# Tuning an antibody against a bacteriocin immunity protein

The target is a bacteriocin immunity protein, a kind of protein that protects a bacterium from its own antimicrobial toxin. The site is a mostly helical surface that mixes hydrophobic and charged side chains.

Target sequence: MSKTINEQVFEIIDEMYNDLAHKEIDQHIKDILLIAAKHLSTEDMPAQVVAAKTVNGITIWTMNGKNLLGNENAERIRKLMRIARSEGYKWNATGLGSLGVQF

Starting antibody Fv, with heavy and light variable domains: VH: QVQLQESGPGLVKPSQTLSLTCSFSGFSQSPSDISMGWIRQPSGKGLEWLAHISYLDITFYNPSLKSRLTISKDTSKNQVSLKITSVTAADTAVYFCAHDPQGSGYFDYWGQGTLVTVSS VL: DIQMTQSTSSLSASVGDRVTITCRASQSTKKYPNWYQQKPGKAVKLLIYYDSSLQSGVPSRFSGSGSGTDYTLTISSLQQEDFATYFCQQSTILRFTFGQGTKLEIK

This is the structural model for those sequences.
Amino acid sequence: MSKTINEQVFEIIDEMYNDLAHKEIDQHIKDILLIAAKHLSTEDMPAQVVAAKTVNGITIWTMNGKNLLGNENAERIRKLMRIARSEGYKWNATGLGSLGVQF
Amino acid sequence: QVQLQESGPGLVKPSQTLSLTCSFSGFSQSPSDISMGWIRQPSGKGLEWLAHISYLDITFYNPSLKSRLTISKDTSKNQVSLKITSVTAADTAVYFCAHDPQGSGYFDYWGQGTLVTVSS
Amino acid sequence: DIQMTQSTSSLSASVGDRVTITCRASQSTKKYPNWYQQKPGKAVKLLIYYDSSLQSGVPSRFSGSGSGTDYTLTISSLQQEDFATYFCQQSTILRFTFGQGTKLEIK
Repeated sequence: MSKTINEQVFEIIDEMYNDLAHKEIDQHIKDILLIAAKHLSTEDMPAQVVAAKTVNGITIWTMNGKNLLGNENAERIRKLMRIARSEGYKWNATGLGSLGVQF
Repeated sequence: QVQLQESGPGLVKPSQTLSLTCSFSGFSQSPSDISMGWIRQPSGKGLEWLAHISYLDITFYNPSLKSRLTISKDTSKNQVSLKITSVTAADTAVYFCAHDPQGSGYFDYWGQGTLVTVSS
Repeated sequence: DIQMTQSTSSLSASVGDRVTITCRASQSTKKYPNWYQQKPGKAVKLLIYYDSSLQSGVPSRFSGSGSGTDYTLTISSLQQEDFATYFCQQSTILRFTFGQGTKLEIK
């Protein structure tokens, strides 16, 4: 059985959180992942929107090179972006990426 | 040295609210950065996770008990508290608090536990 | 939902034995379970965490291994102080689940 989009996003968020929990990474990045997981568990936000907001938030806190996430997490971020764009939903059809589209 | 100490009422009547407090000390981080979980163990049985509060005060609950549980943190008192509403005999257990270092998903330090008995 | 199953509730062994305690996860994860030791009258003690790392102060005779859904805690040469109940535990970012425990008793 294939995973739902919610389950796919949750799995990626969970993998990133578990990896980053052992690293000296800005608390804001861990905050974003915890907030994302809560939205996925309560289902009060579409999973593609959660993915987009997570990527946008993490991008802000990594843009200046202060927080190095590693190659595996870079791939996880790319997966989240692909999911955010996967259905052509109204949220994703416009190419979300501004500061106002984060948690 | 890290210390965790649970305190509770010992005996609670059915239908009442059970209130537990975990006092913590000895951490190098700010009290607001501490993540803590509550776990219980009925006599002769295994461990059951109840609730968790993150270093962001984001709360998570065991789904089977979710509507009855409230976890909170009082950083001015170095305490994490758990309330369980509408208790029954099934809530009789030893209750532990345990520290989750930076939300890593394991519990590195545990309190000694406090026994709570639910009885008429 | 990840459930952790320790199918053996009790195990008898002698000092010096190699002991293996098993734990099965209901679904595959990319991380090893954590392992805890519980003795009567004492605080629960973390033994193994994250990628099968030993917690500080835990003797090297303890080790964790496994893959997929099947995991083990091994004590390579059992000591008198190792008689206790052992729990495996898994977590997601949202949830923590424990196995039922395996009591290790002196033969």

Numbering runs sequentially along each chain and follows no antibody scheme. Every structure and binding effect here is inferred by computation, not observed in an experiment. Each candidate is built on and compared with the incumbent, the best design so far.

## 1. Light Leu94Asn

Problem: Light Leu94 in CDR-L3 rests against target Phe10, Ala37 and Ser41. What does a polar amide do here?

Solution: Predicted affinity holds level, and the incumbent stays. Asparagine keeps only Phe10, while heavy Phe60 picks up target Ala37 and light Thr92 picks up target Asp14, perhaps compensating.

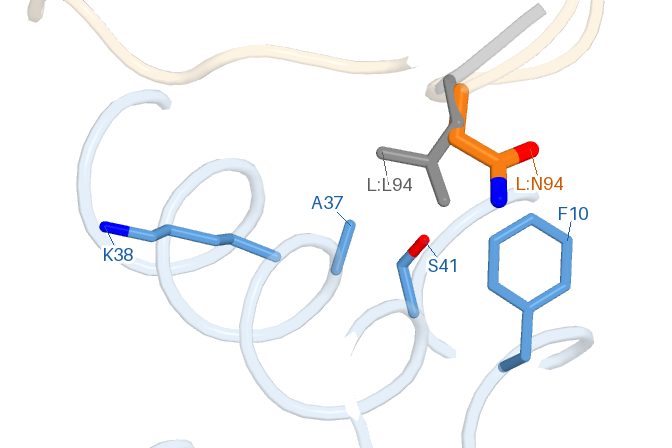
Light Leu94Asn near target Phe10, Ala37 and Ser41, with the old side chain gray, the new one orange and target residues blue. Only one of the repeated predictions is pictured each time, with dashes for its possible hydrogen bonds; the text follows the consensus of the predictions, so the two can differ.

## 2. Heavy Tyr55Val

Problem: Heavy Tyr55 in CDR-H2 lies against target Gln27 and Leu34. What happens when it shrinks to valine?

Solution: The candidate scores about the same and is not kept. Valine only grazes the target, and heavy Leu56 loses target Leu34, suggesting that this packing contributes little.

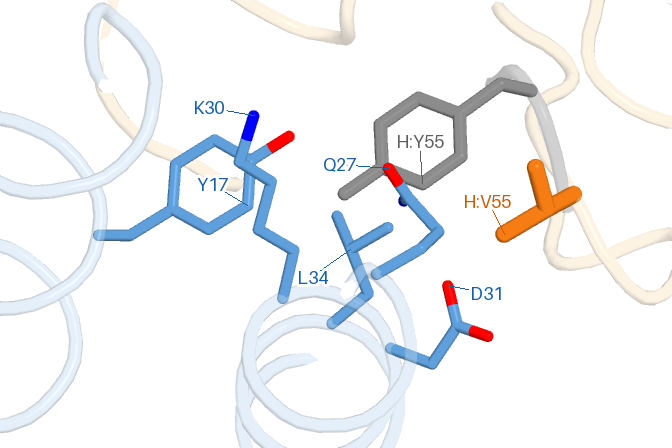
Heavy Tyr55Val near target Gln27, Asp31 and Leu34.

## 3. Heavy Tyr55Arg

Problem: What if that same tyrosine, touching target Gln27 and Leu34, becomes a positively charged arginine?

Solution: Predicted affinity rises sharply, making this the incumbent. Arginine keeps Gln27 and forms a salt bridge with target Asp31. The charge pairing probably drives the gain, which comes even though both this position and heavy Leu56 let go of Leu34.

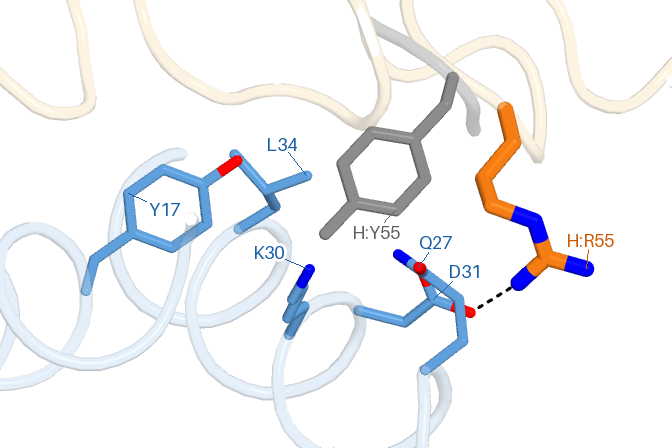
Heavy Tyr55Arg near target Gln27, Asp31 and Leu34.

## 4. Light Ile93Tyr

Problem: Light Ile93 in CDR-L3 nestles among target Phe10, Asp14, Tyr17, Leu33, Leu34 and Ala37, with a backbone hydrogen bond to Asp14. How does tyrosine fare?

Solution: It underperforms by a wide margin in silico, so isoleucine stays. Tyrosine retains the backbone bond but touches only Phe10 and Asp14. Light Lys31 loses its hydrogen bond to target Asn18, and light Leu94 loses target Phe10 and Ser41. The ring seems too bulky for this largely hydrophobic pocket.

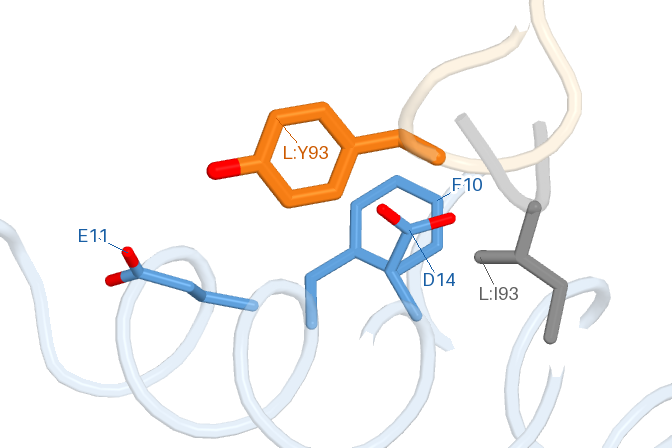
Light Ile93Tyr near target Phe10, Glu11 and Asp14, with the old binder overlaid on the new pose.

## 5. Light Tyr50His

Problem: Light Tyr50 in CDR-L2 leans on target His22. Does a smaller, more polar ring matter?

Solution: The mutation is computed to be roughly neutral and is set aside. Histidine still meets His22. Heavy Gln102 gains a backbone hydrogen bond to target Lys30, possibly offsetting the loss of light Lys31's bond to target Asn18 and light Leu94's contact with target Ser41.

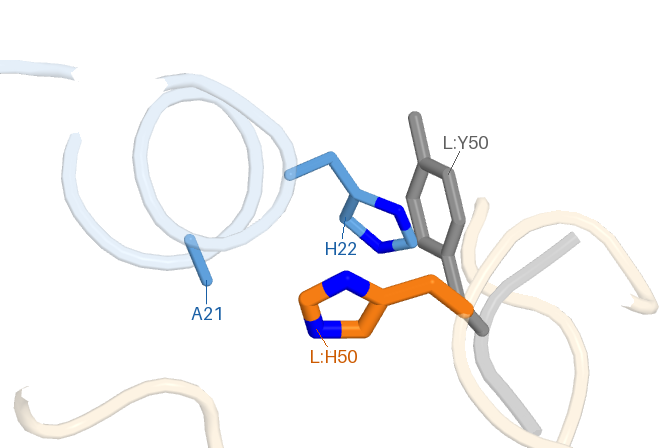
Light Tyr50His beside target Ala21 and His22.

## 6. Heavy Gly103Pro

Problem: Heavy Gly103 in CDR-H3 makes a backbone hydrogen bond to target Tyr17. What follows when rigid proline replaces flexible glycine?

Solution: Predicted binding hardly moves, and glycine remains. Proline gives up the bond and packs against target Tyr17, Ala21 and Lys30, apparently an even trade.

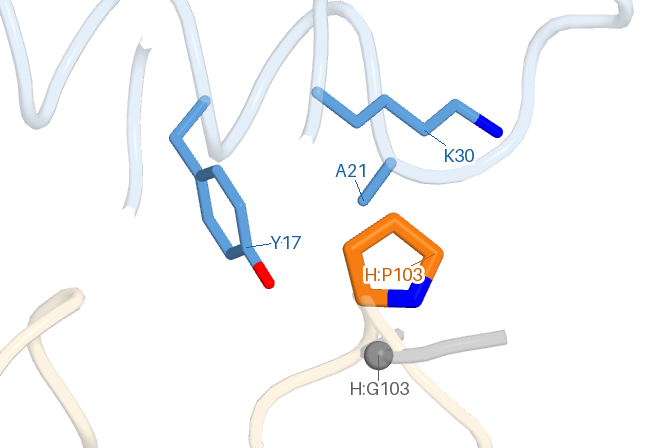
Heavy Gly103Pro near target Tyr17, Ala21 and Lys30.

## 7. Light Leu94Thr

Problem: Light Leu94 contacts target Phe10, Ala37 and Ser41. How does a smaller, beta-branched threonine compare?

Solution: It scores above the incumbent and replaces it. Threonine keeps Phe10 and Ala37 and drops Ser41, so the contacts do not explain the gain. Its compact shape may suit the loop better than leucine or asparagine.

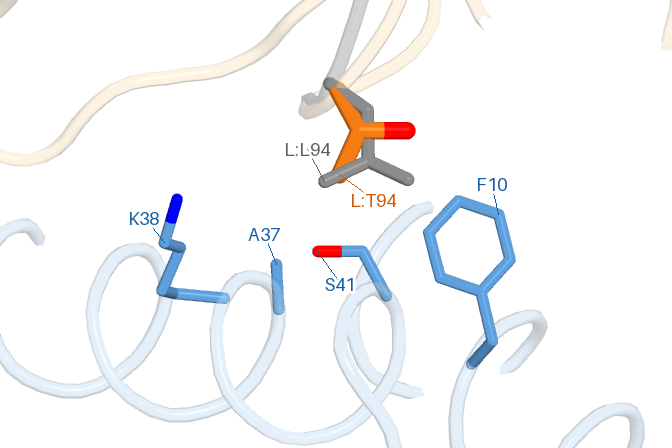
Light Leu94Thr near target Phe10, Ala37 and Ser41.

## 8. Light Ile93Phe

Problem: Light Ile93 occupies the pocket lined by target Phe10, Asp14, Tyr17, Leu33, Leu34 and Ala37. What about an aromatic ring with no hydroxyl?

Solution: Phenylalanine is predicted to diminish binding greatly and is discarded. It keeps most contacts, including the backbone bond, and swaps Leu34 for target Ile13, while light Thr94 loses Ala37. Taken with tyrosine, this points to shape or bulk as the difficulty, more than polarity.

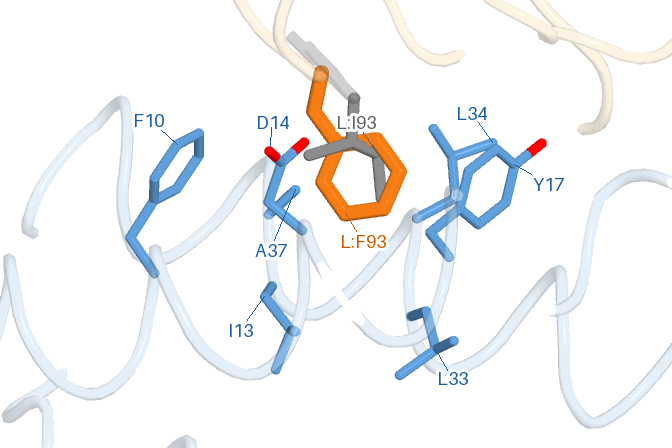
Light Ile93Phe among target Phe10, Ile13, Asp14, Tyr17, Leu33, Leu34 and Ala37.

## 9. Heavy Arg55Lys

Problem: Heavy Arg55 touches target Gln27 and pairs with target Asp31. Does the choice of positive side chain matter?

Solution: Lysine ties in silico, leaving arginine in place. It preserves the Gln27 contact and the salt bridge and also packs against Asp31, supporting charge as the important feature.

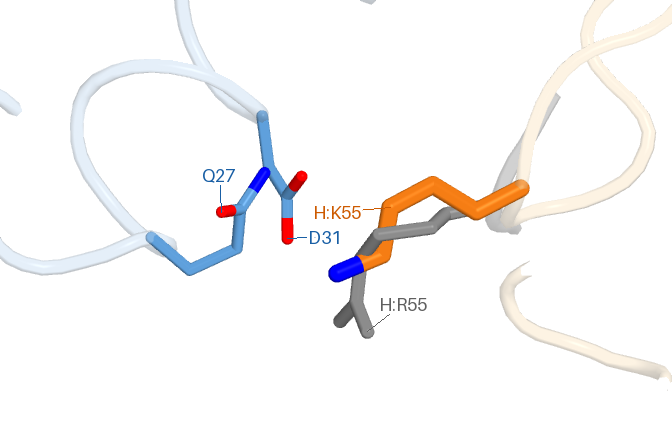
Heavy Arg55Lys beside target Gln27 and Asp31.

## 10. Heavy Arg55Tyr/Thr59Val and light Thr92Lys

Problem: Heavy Arg55 pairs with target Asp31, heavy Thr59 in CDR-H2 hydrogen-bonds to target Lys38 through backbone and side chain, and light Thr92 in CDR-L3 touches target Asp14. What do tyrosine, valine and lysine do in their places?

Solution: Predicted affinity falls steeply, and the incumbent stands. Tyrosine hydrogen-bonds to target Gln27 and Asp31, valine has no lasting contact, and lysine touches target Phe10 and Asp14. Heavy Phe60 gains target Leu34. Losing the salt bridge is a likely cost, given candidate 3, and the missing Lys38 bonds may add to it.

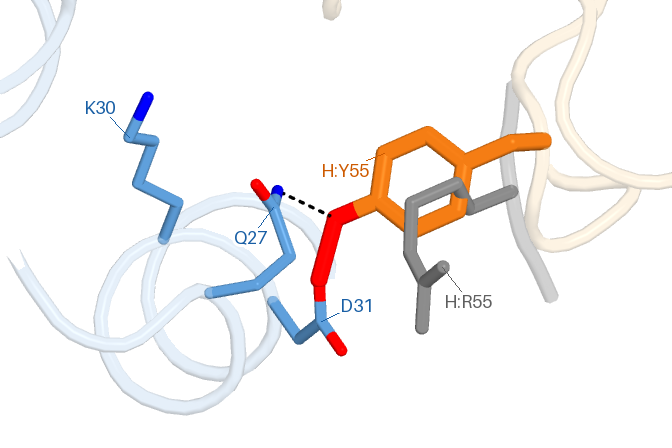
Heavy Arg55Tyr near target Gln27, Lys30 and Asp31.

## 11. Light Tyr50Met

Problem: Light Tyr50 meets target His22 with an aromatic side chain. How does flexible methionine behave?

Solution: It scores level with the incumbent, which stays. Methionine also touches His22, and heavy Arg55 adds packing against target Asp31. A ring appears optional here.

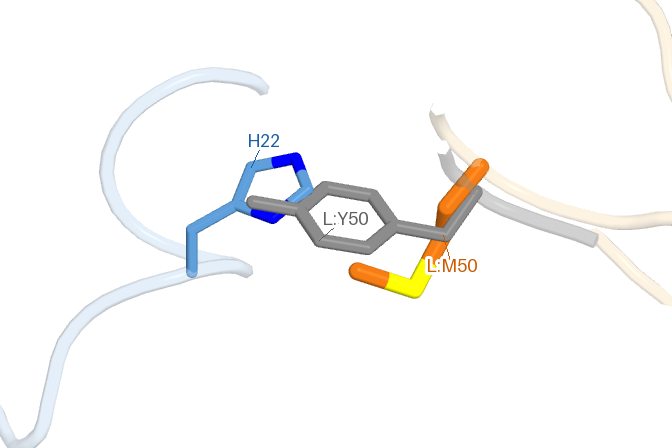
Light Tyr50Met beside target His22.

## 12. Heavy Thr59Leu and light Tyr50Val/Ile93Trp

Problem: Heavy Thr59 bonds to target Lys38, light Tyr50 touches target His22, and light Ile93 sits in the pocket around target Tyr17 and Ala37. What comes of substituting leucine, valine and tryptophan?

Solution: The combination is computed to be highly unfavorable and is dropped. The complex cannot be modelled reliably, so its contacts are unknown. Tryptophan is a plausible culprit given the other aromatics at light 93, but its effect is not isolated.

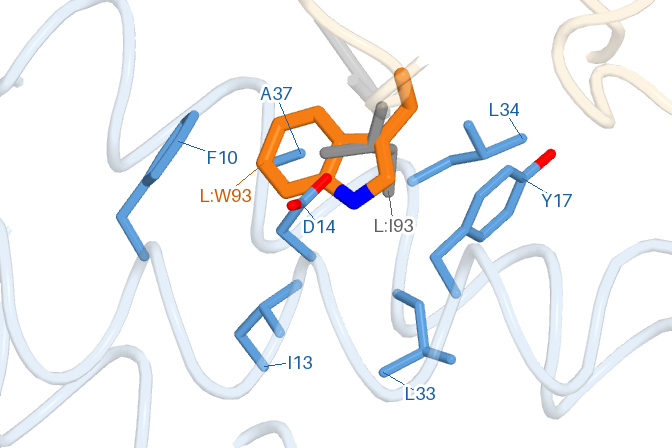
Light Ile93Trp with target Phe10, Asp14, Tyr17, Leu34 and Ala37.

## 13. Heavy Ser104Thr

Problem: Heavy Ser104 in CDR-H3 just brushes target Ala21 and His22. What does an extra methyl group change?

Solution: Little changes in predicted affinity, so serine stays. Threonine settles against His22, but light Lys31 loses its bond to target Asn18 and light Ile93 loses target Leu33, perhaps cancelling any benefit.

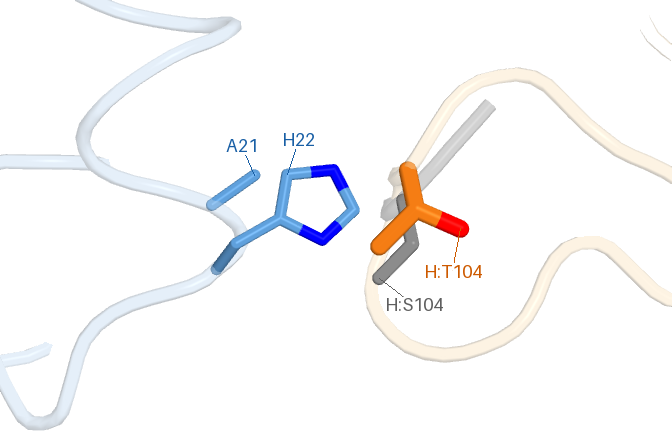
Heavy Ser104Thr beside target Ala21 and His22.

## 14. Heavy Ser54Tyr and light Lys31Arg/Pro33Val

Problem: Heavy Ser54 in CDR-H2 scarcely reaches target Leu34. In CDR-L1, light Lys31 touches and hydrogen-bonds to target Asn18, while light Pro33 has no consistent contact. How do tyrosine, arginine and valine fare together?

Solution: The set is predicted to boost binding and becomes the incumbent. Tyrosine covers Leu34, arginine forms a salt bridge with target Asp14, and valine stays out of steady contact. Heavy Phe60 gains target Ser41, while light Ile93 loses target Phe10, Leu33 and Leu34. The new packing and charge pair could each help, but no mutation can be credited alone.

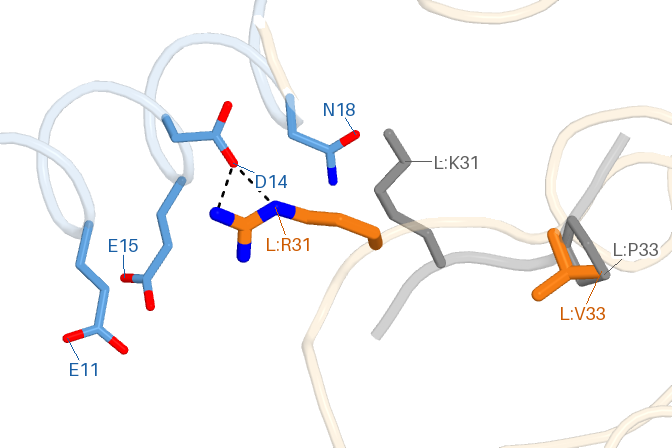
Light Lys31Arg/Pro33Val with target Glu11, Asp14, Glu15 and Asn18.

## 15. Heavy Ile58Leu/Phe60Trp and light Thr92His

Problem: In CDR-H2, heavy Ile58 contacts target Leu34, Ile35 and Lys38, and heavy Phe60 contacts target Ala37, Lys38 and Ser41. Light Thr92 touches target Phe10 and Asp14. What happens with leucine, tryptophan and histidine?

Solution: The candidate scores below the incumbent and is not kept. Leucine retains the same partners, tryptophan trades packing against Ser41 for a hydrogen bond, and histidine loses Phe10. A poorer fit is possible, though these modest shifts single out no cause.

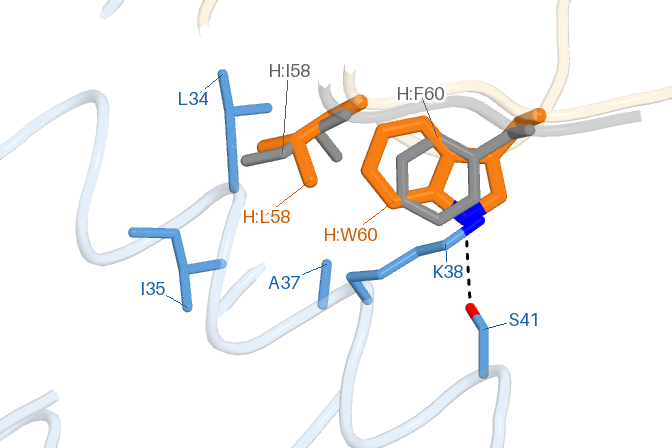
Heavy Ile58Leu/Phe60Trp near target Leu34, Ile35, Ala37, Lys38 and Ser41.

## 16. Light Thr94Glu

Problem: Light Thr94 now touches only target Phe10. What does a negative charge do here?

Solution: Glutamate matches threonine in silico, and the incumbent stays. It still contacts Phe10, perhaps through its carbon stem with the charge facing solvent.

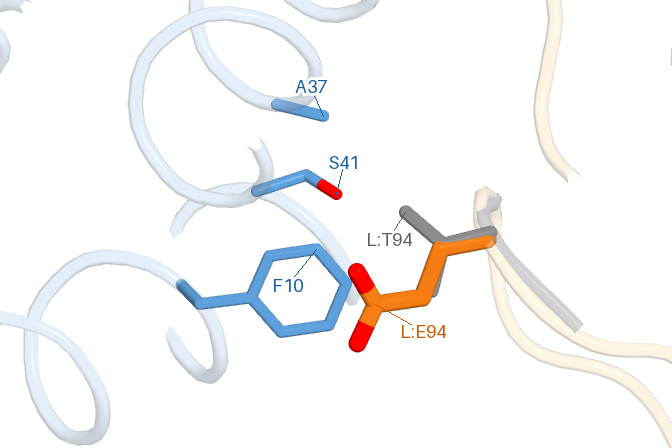
Light Thr94Glu near target Phe10, Ala37 and Ser41.

## 17. Heavy Tyr54Phe

Problem: Heavy Tyr54 lies against target Leu34. Does its hydroxyl matter?

Solution: Predicted affinity is essentially unchanged, and tyrosine remains. Phenylalanine makes the same contact, so any contribution probably comes from the ring.

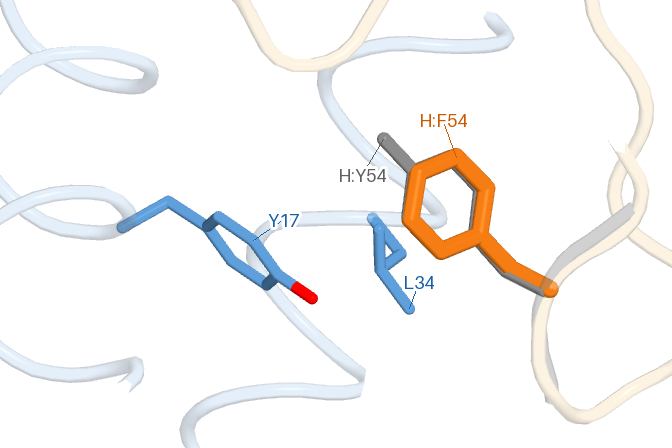
Heavy Tyr54Phe near target Tyr17 and Leu34.

## The final design

Candidate 14 is the overall best and far outperforms the start in silico, with a confidently predicted interface. It carries heavy Ser54Tyr/Tyr55Arg and light Lys31Arg/Pro33Val/Leu94Thr.

Final sequence: VH: QVQLQESGPGLVKPSQTLSLTCSFSGFSQSPSDISMGWIRQPSGKGLEWLAHIYRLDITFYNPSLKSRLTISKDTSKNQVSLKITSVTAADTAVYFCAHDPQGSGYFDYWGQGTLVTVSS VL: DIQMTQSTSSLSASVGDRVTITCRASQSTKRYVNWYQQKPGKAVKLLIYYDSSLQSGVPSRFSGSGSGTDYTLTISSLQQEDFATYFCQQSTITRFTFGQGTKLEIK

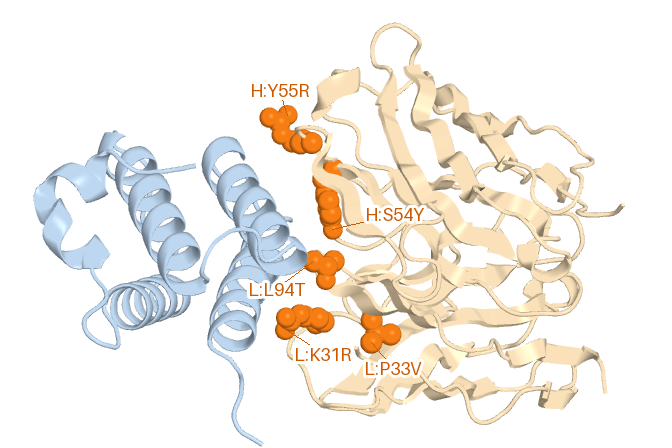
The final complex, with the target pale blue, the binder pale orange and side chains that differ from the start as orange spheres.

## What this target wants

The predictions most clearly favor a positive charge at heavy 55, either arginine or lysine, opposite target Asp31. At light 93 they favor isoleucine, which fits against target Asp14, Tyr17 and Ala37.

The best-scoring design also pairs light Arg31 with target Asp14 and sets an aromatic ring at heavy 54 against target Leu34, though these are supported only as a package with light Val33. Hydrophobic heavy Leu56, Ile58 and Phe60 line the target helix from Asp31 to Ser41, and heavy Thr59 hydrogen-bonds to target Lys38.

At light 94, beside target Phe10, the predictions prefer threonine to leucine and accept glutamate in its place. Light 50 tolerates tyrosine, histidine or methionine against target His22.

The predictions argue against aromatics at light 93 and against giving up the charge at heavy 55. More tentatively, since these mutations appear only in combinations, they discourage hydrophobic replacements for heavy Thr59 and extra bulk at heavy 60 or light 92.